The target was a Cys-tRNA(Pro) deacylase of the YbaK/EbsC family from Actinomycetes, an editing enzyme that removes cysteine from mischarged proline tRNA.

Target sequence: MTDQQPSNPALDALAASGLDYRIVRHGRVNSLEEAAKARGVEPGRIVKSMVVKTGDTYGLVLVPGLRKISWPKFRAALGVNKAAMPQADEARELTGFERGTITPFGTKTKLPVIADSHIGPGEVSIGAGEHGVTALLDAQAMFDYLGARVIDVTDEE

Its site combined a loop and helix spanning R28 to A35, a strand from K48 to V51, a patch around K68, W71 and R75, the segment from A83 to D89, a loop around G100, and the terminal E157. The binder was an 88-residue minibinder.

Starting sequence: PPSSPGMTEKPRVLQERLLSHPAVTEEEKAFVRAYFYFNYYNVDGGPDPAEAARAEAAAKALEKKGKGSPEALEKFVKRKAREVLGLN

Predicted starting complex, target first:
Amino acid sequence: MTDQQPSNPALDALAASGLDYRIVRHGRVNSLEEAAKARGVEPGRIVKSMVVKTGDTYGLVLVPGLRKISWPKFRAALGVNKAAMPQADEARELTGFERGTITPFGTKTKLPVIADSHIGPGEVSIGAGEHGVTALLDAQAMFDYLGARVIDVTDEE
Amino acid sequence: PPSSPGMTEKPRVLQERLLSHPAVTEEEKAFVRAYFYFNYYNVDGGPDPAEAARAEAAAKALEKKGKGSPEALEKFVKRKAREVLGLN
Repeated sequence: MTDQQPSNPALDALAASGLDYRIVRHGRVNSLEEAAKARGVEPGRIVKSMVVKTGDTYGLVLVPGLRKISWPKFRAALGVNKAAMPQADEARELTGFERGTITPFGTKTKLPVIADSHIGPGEVSIGAGEHGVTALLDAQAMFDYLGARVIDVTDEE
Repeated sequence: PPSSPGMTEKPRVLQERLLSHPAVTEEEKAFVRAYFYFNYYNVDGGPDPAEAARAEAAAKALEKKGKGSPEALEKFVKRKAREVLGLN
């Protein structure tokens, strides 16, 4: 229960959220399969959090393992002509998190959340603001808490 | 070892084959690095820091030239894989 690490705004936000979750800490992993094994989930239940830029606005897109953003679907869903991923320093300034640790929990700037519809129900893992630290929680409870829009925005790898 | 927890074996092997292939020029490798940066370098654990830095630099340079849209990068990588590796 006691976390003796420096303050982690993602863990603080999870603790304050009222969600039912648990934290898994693991060492370095080098593939989606290793991450899945370390976290005790199937690879497709690992949720990637990606900052996306659309014109002058930003959002977070939640993408399951084994899938990647479909930029045409994403643009059509948002009704925009252009979408891009911001550079790592821009994403870090917006969220307070380094690439690879980004999470919708505890971001410096509140960002709208789009969750890919292929995530589906059940337990998922999502980053928690530090390398090797992940939260496991129910996907639907998470989407409801985040106010996420659930939209088909991915293709299979 | 694999460079990113966001990758299964298939994309990891594709990246390795394209970046090491003698028929892929250094300029073309910039497109490859940018593609993998946008699609796979966003999950905990990430690639080796030097690889991540090269990929990010390639992505920035292409964006400044108006050449690095996510769709253009995907199209480029698919075409190059077909041309030099025989993949579809």

All structures and changes in binding described here were computed, and none was measured. Each mutant was made from the running best, initially the starting design, and compared with it.

The first mutant was S3P+Y37F. In the binder's N-terminal loop, S3 had grazed target N30, while Y37 in helix 2 had rested on target R99. Predicted affinity was essentially unchanged, and the starting design stayed. P3 packed against N30 and F37 still met R99, suggesting that this contact did not need the tyrosine hydroxyl.

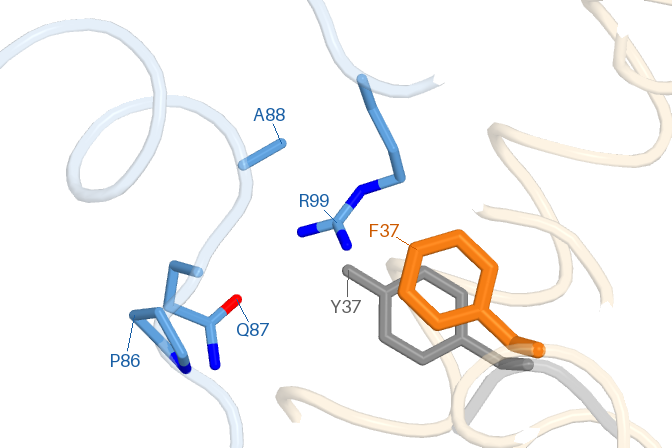
Y37F is shown near target Q87, A88 and R99, with the old side chain gray, the new one orange and target residues blue. Only one of the repeated predictions is pictured each time, with dashes for its possible hydrogen bonds; a bond that most other predictions lack is treated as absent in the text.

T8S altered a loop residue that lay against target L32 and E33. Predicted affinity rose sharply, and this became the running best. S8 kept its contact with L32 and hydrogen-bonded to target E157, while binder E9 and K10 gained hydrogen bonds to target E33 and E157, respectively. Shedding threonine's methyl group probably let the hydroxyl and the adjoining helix settle more closely against the target.

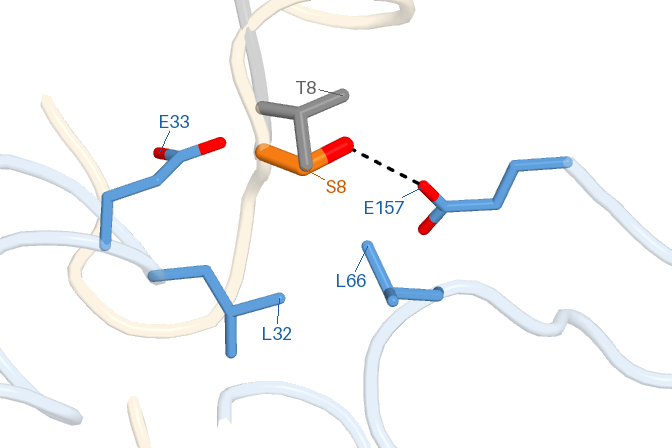
T8S is shown with target L32, E33 and E157.

Next came S3G+N42V+D44E+E74D. S3 had contacted target N30; in helix 2, N42 had met target P86 and A88, and D44 had skirted target K48 and G100; E74 in helix 4 had formed a salt bridge with target K68. The calculation favored the mutant, and all four replacements were carried forward. The G3 backbone hydrogen-bonded to N30, V42 retained A88, and E44 leaned on K48. The shorter D74 kept the salt bridge and added a hydrogen bond to target W71, a plausible benefit, though no replacement could be credited alone.

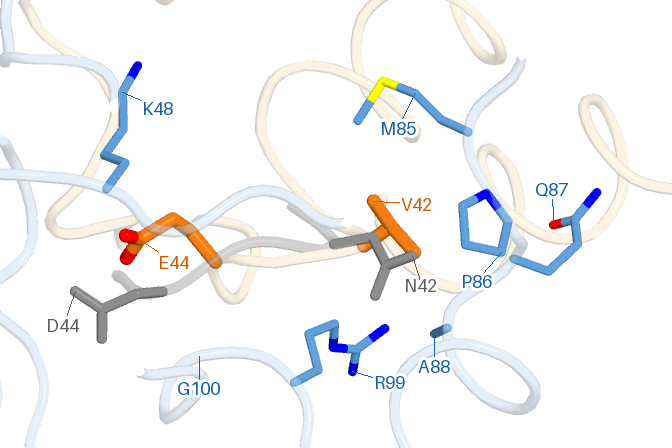
N42V+D44E is shown with target K48, P86, A88 and G100.

P2T replaced a loop proline at the fringe of target R28. The calculation was indifferent, so P2 stayed. T2 found no lasting partner, suggesting that this position contributed little.

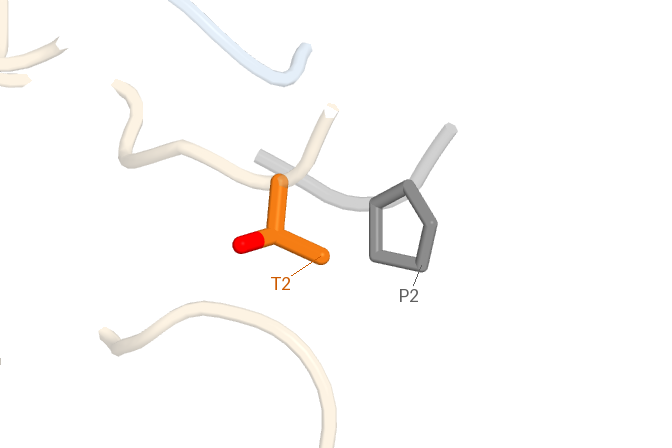
P2T is shown with the old binder laid onto the new pose and no target residue near enough to draw.

D74N changed the aspartate that paired with target K68 and hydrogen-bonded to target W71. Predicted affinity fell steeply, and D74 was retained. N74 made neither interaction, and packing on target M85 and Q87 was also reduced. Because asparagine is similar in size but neutral, the negative charge was probably what anchored this part of helix 4.

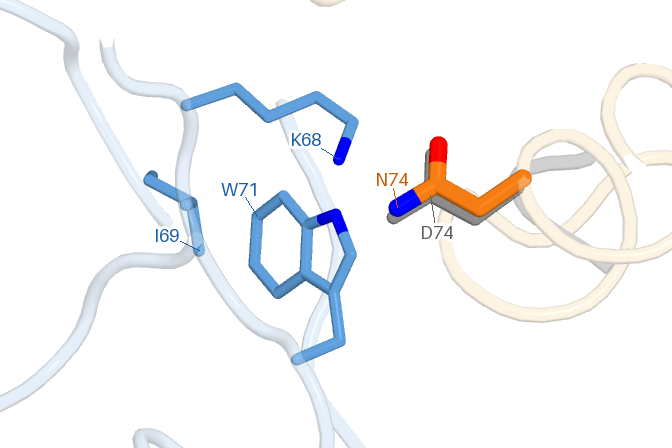
D74N is shown with target K68, I69 and W71.

E56Q+A59K involved helix 3, where both old residues had only brushed target Q87. The pair was strongly disfavored by the calculation and dropped. Q56 packed against Q87 and bonded to the backbone of target A88, but binder Y37 lost its hold on those same residues. The new contacts may have displaced more useful ones.

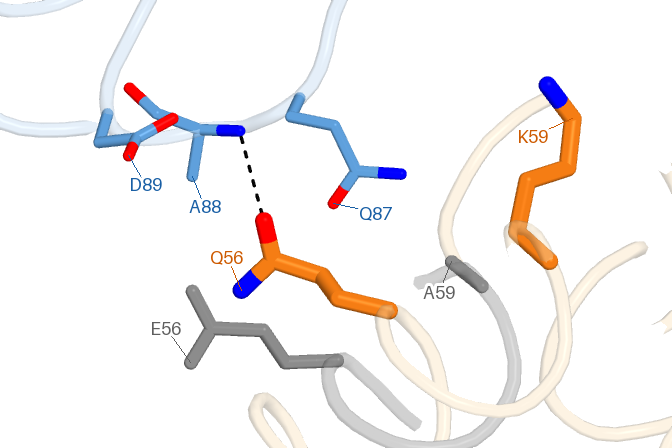
E56Q+A59K is shown with target Q87, A88 and D89.

In P2A+G3R+E9K+E63Q, P2 had lain near target R28, while G3, E9 and E63 had hydrogen-bonded to target N30, E33 and Q87, respectively. Predicted affinity fell, leaving the running best in place. Q63 preserved its bond, but the other new residues had no stable contacts, and backbone pairing with target N30 and L32 was reduced. A loosened N-terminal segment was the likely cause.

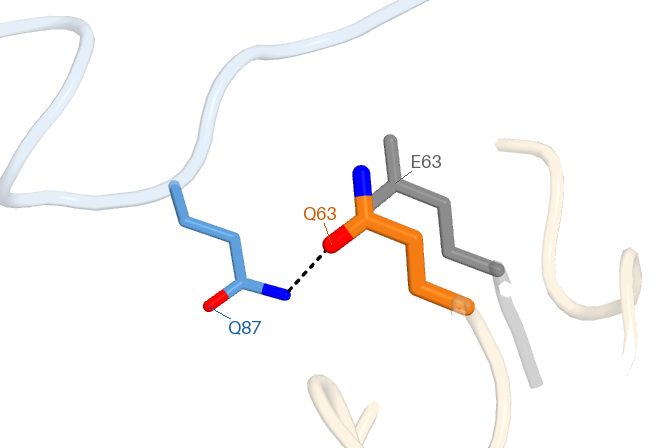
E63Q is shown beside target Q87.

G3L+E9S+P11H+K60L followed. The backbones of G3 and E9 had bonded to target N30 and E33, P11 in helix 1 had touched target E157, and K60 in helix 3 had touched target Q87. The calculation heavily disfavored the set, which was discarded. Each new residue kept its predecessor's partner, yet binder S4 lost its backbone bond to N30 and binder K10 released E157. These indirect losses may explain the result.

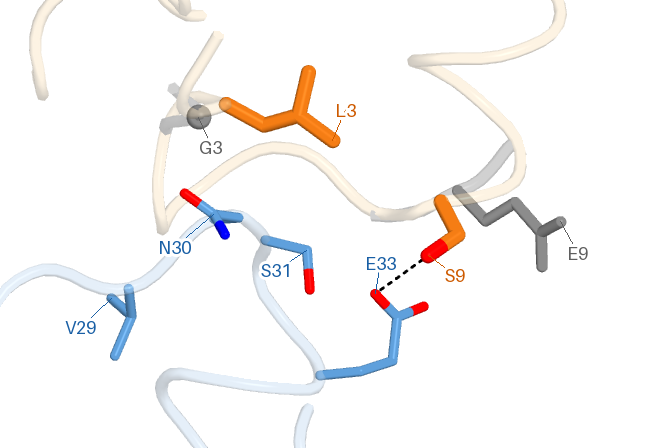
G3L+E9S is shown with target V29, N30, S31 and E33.

G3A+K10N+V42Q+A59S changed residues that had contacted target N30, E157, A88 and, faintly, Q87, in that order. There was a large fall in predicted affinity, and nothing was kept. The binder shifted, with Q42 meeting target M50 and S59 bonding to Q87. N10 lost E157 and the binder's loop gave up backbone bonds to target N30 and L32, which probably outweighed the gains.

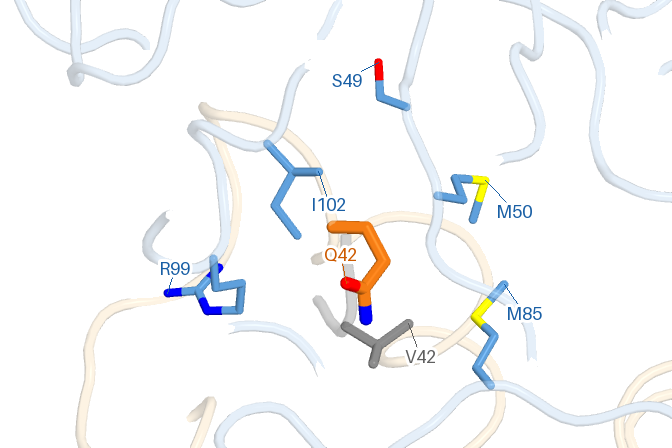
V42Q is shown near target M50, M85 and I102, with the old binder laid onto the new pose.

In G3P+G6S+V42D+E44D, G3 had bonded to target N30, G6 had grazed target L32, K48 and E157, and V42 and E44 had rested on target A88 and K48. This mutant was strongly disfavored by the calculation and set aside. S6 reached K48, and D44 formed a salt bridge with target R39, but P3 lost the N30 bond and D42 lost the A88 packing. Proline may have constrained the loop, and a charge may have suited position 42 poorly.

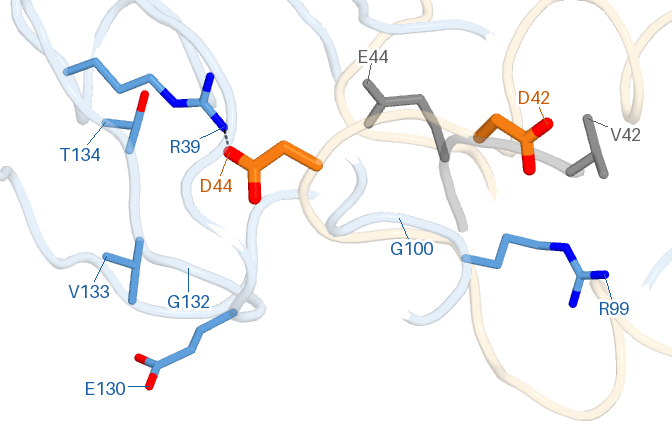
V42D+E44D is shown with target R39, R99 and G100.

K10R+V42F replaced the lysine that held target E157 and the valine against target A88. Predicted affinity held about level, and the running best stood. R10 reproduced the lysine's contacts, while F42 spread across target Q87, A88, A91, R99 and I102. Losses elsewhere, including the bond from binder D74 to target W71, may have offset the wider packing.

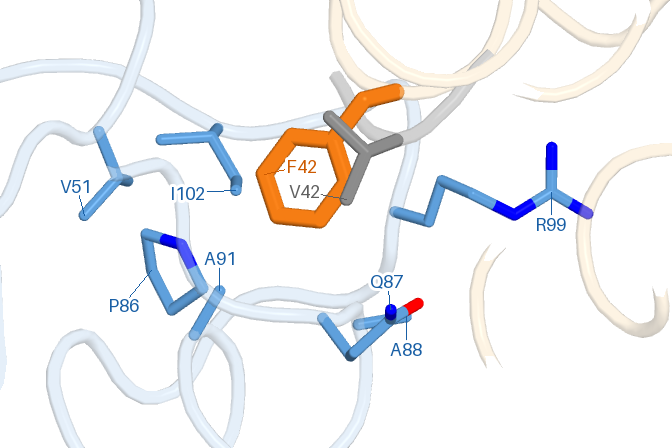
V42F is shown with target Q87, A88, A91, R99 and I102.

V43Y+E44D changed neighbors in helix 2. V43 had touched target M50 and paired with the backbone of target G100, and E44 had leaned on target K48. Predicted affinity rose, making this the running best. Y43 lay against target S49, M50, M85 and I102 and hydrogen-bonded to the backbone of target V51, whereas D44 hardly reached the target. A ring with a polar tip plausibly suited this largely hydrophobic patch, although V43Y was not tested alone.

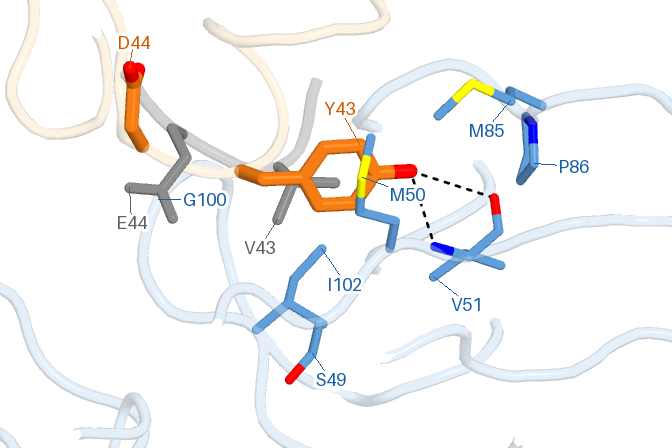
V43Y+E44D is shown with target S49, M50, V51, M85 and I102.

In P5R+Y37Q+G46I+K60E, P5 had contacted target V29 and L32, Y37 had held target Q87 and A88, G46 had skimmed target R28, and K60 had formed a salt bridge with target D89. Predicted affinity fell sharply, and the mutant was dropped. R5 kept the loop contacts but approached the positive target R39, Q37 only brushed target R99, and I46 and E60 had no lasting partners. Charge repulsion and a weaker grip around Q87 were both plausible causes.

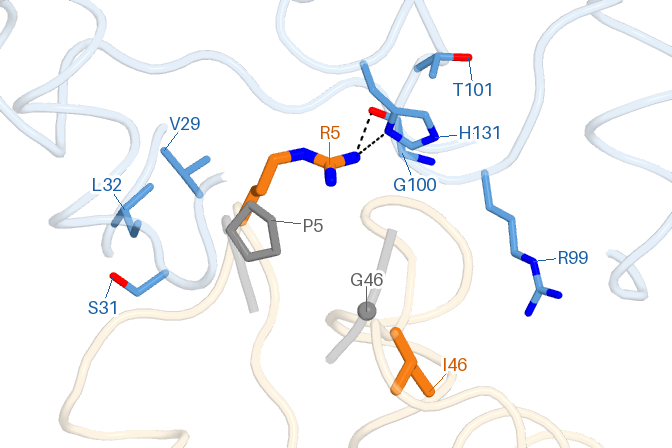
P5R+G46I is shown with target V29, L32 and G100.

S8I+D44A+P47E+E71K combined changes across the interface. S8 had bonded to target E157, D44 and P47 had lain at the edges of target G100 and R28, and binder E71 had touched target W71 and paired with target R75. The calculation strongly disfavored it, and it was not kept. No reliable binding arrangement emerged, so contacts could not explain the result. Losing the serine hydroxyl and reversing the charge facing R75 remained only suspects.

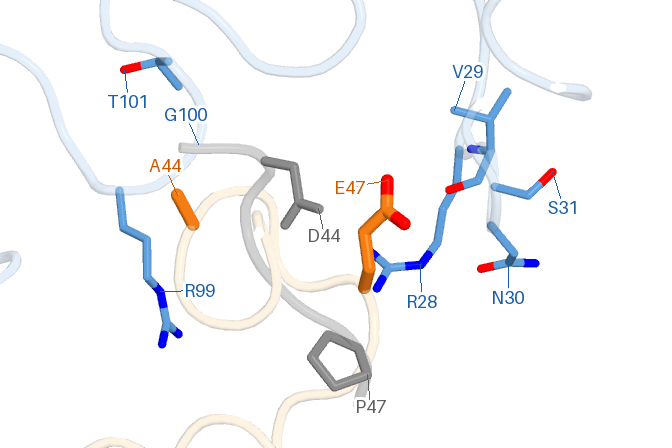
P47E+D44A is shown near target R28, N30 and G100, with the mutant laid onto the earlier design's pose.

In G3L+K10V+P47A+D74G, G3 and P47 had lightly touched target N30 and R28, K10 had held target E157, and D74 had engaged target K68 and W71. Predicted affinity fell far below that of the running best. L3 and A47 remained peripheral, while V10 and G74 lost their partners. Those losses probably mattered most, consistent with D74N.

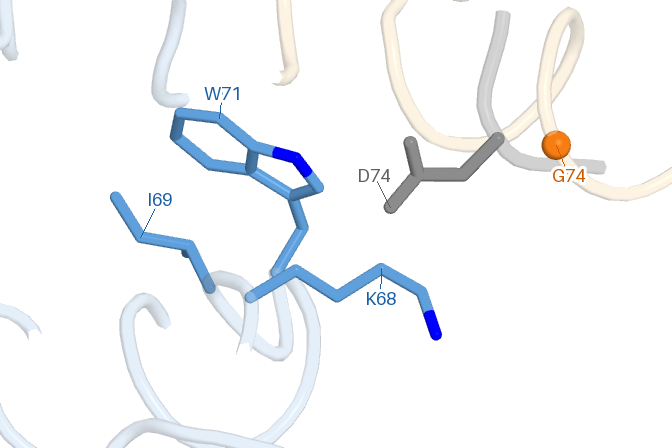
D74G is shown with target K68, I69 and W71.

The best design overall was therefore S3G+T8S+N42V+V43Y+E74D, with position 44 back at its original aspartate. Its predicted affinity was far above that of the start, and its interface was modelled with confidence.

Final sequence: PPGSPGMSEKPRVLQERLLSHPAVTEEEKAFVRAYFYFNYYVYDGGPDPAEAARAEAAAKALEKKGKGSPEALDKFVKRKAREVLGLN

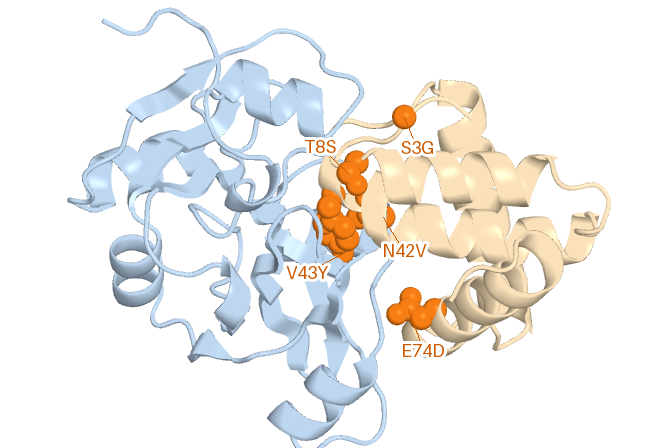
The final complex is shown with the target pale blue, the binder pale orange and side chains that differ from the start as orange spheres.

For this target, the predictions most clearly favored a small hydroxyl side chain, serine, at binder position 8 beside target L32 and E157, and an acid at position 74 facing target K68. Evidence from combined replacements also supported tyrosine at 43 against target M50, M85 and I102, a nonpolar residue at 42, and lysine or arginine at 10 reaching target E157. The favored interface retained binder Y37, F38, K60 and E63 around target Q87 to D89, and binder P70 and E71 against target W71, with E71 also pairing with target R75.

The predictions argued against neutralizing position 74 and, less directly, against shortening position 10, reversing the charges at 60 or 71, or disturbing the N-terminal loop's backbone pairing with target N30 and L32. New contacts tended to bring no predicted benefit when they came at the cost of these anchors.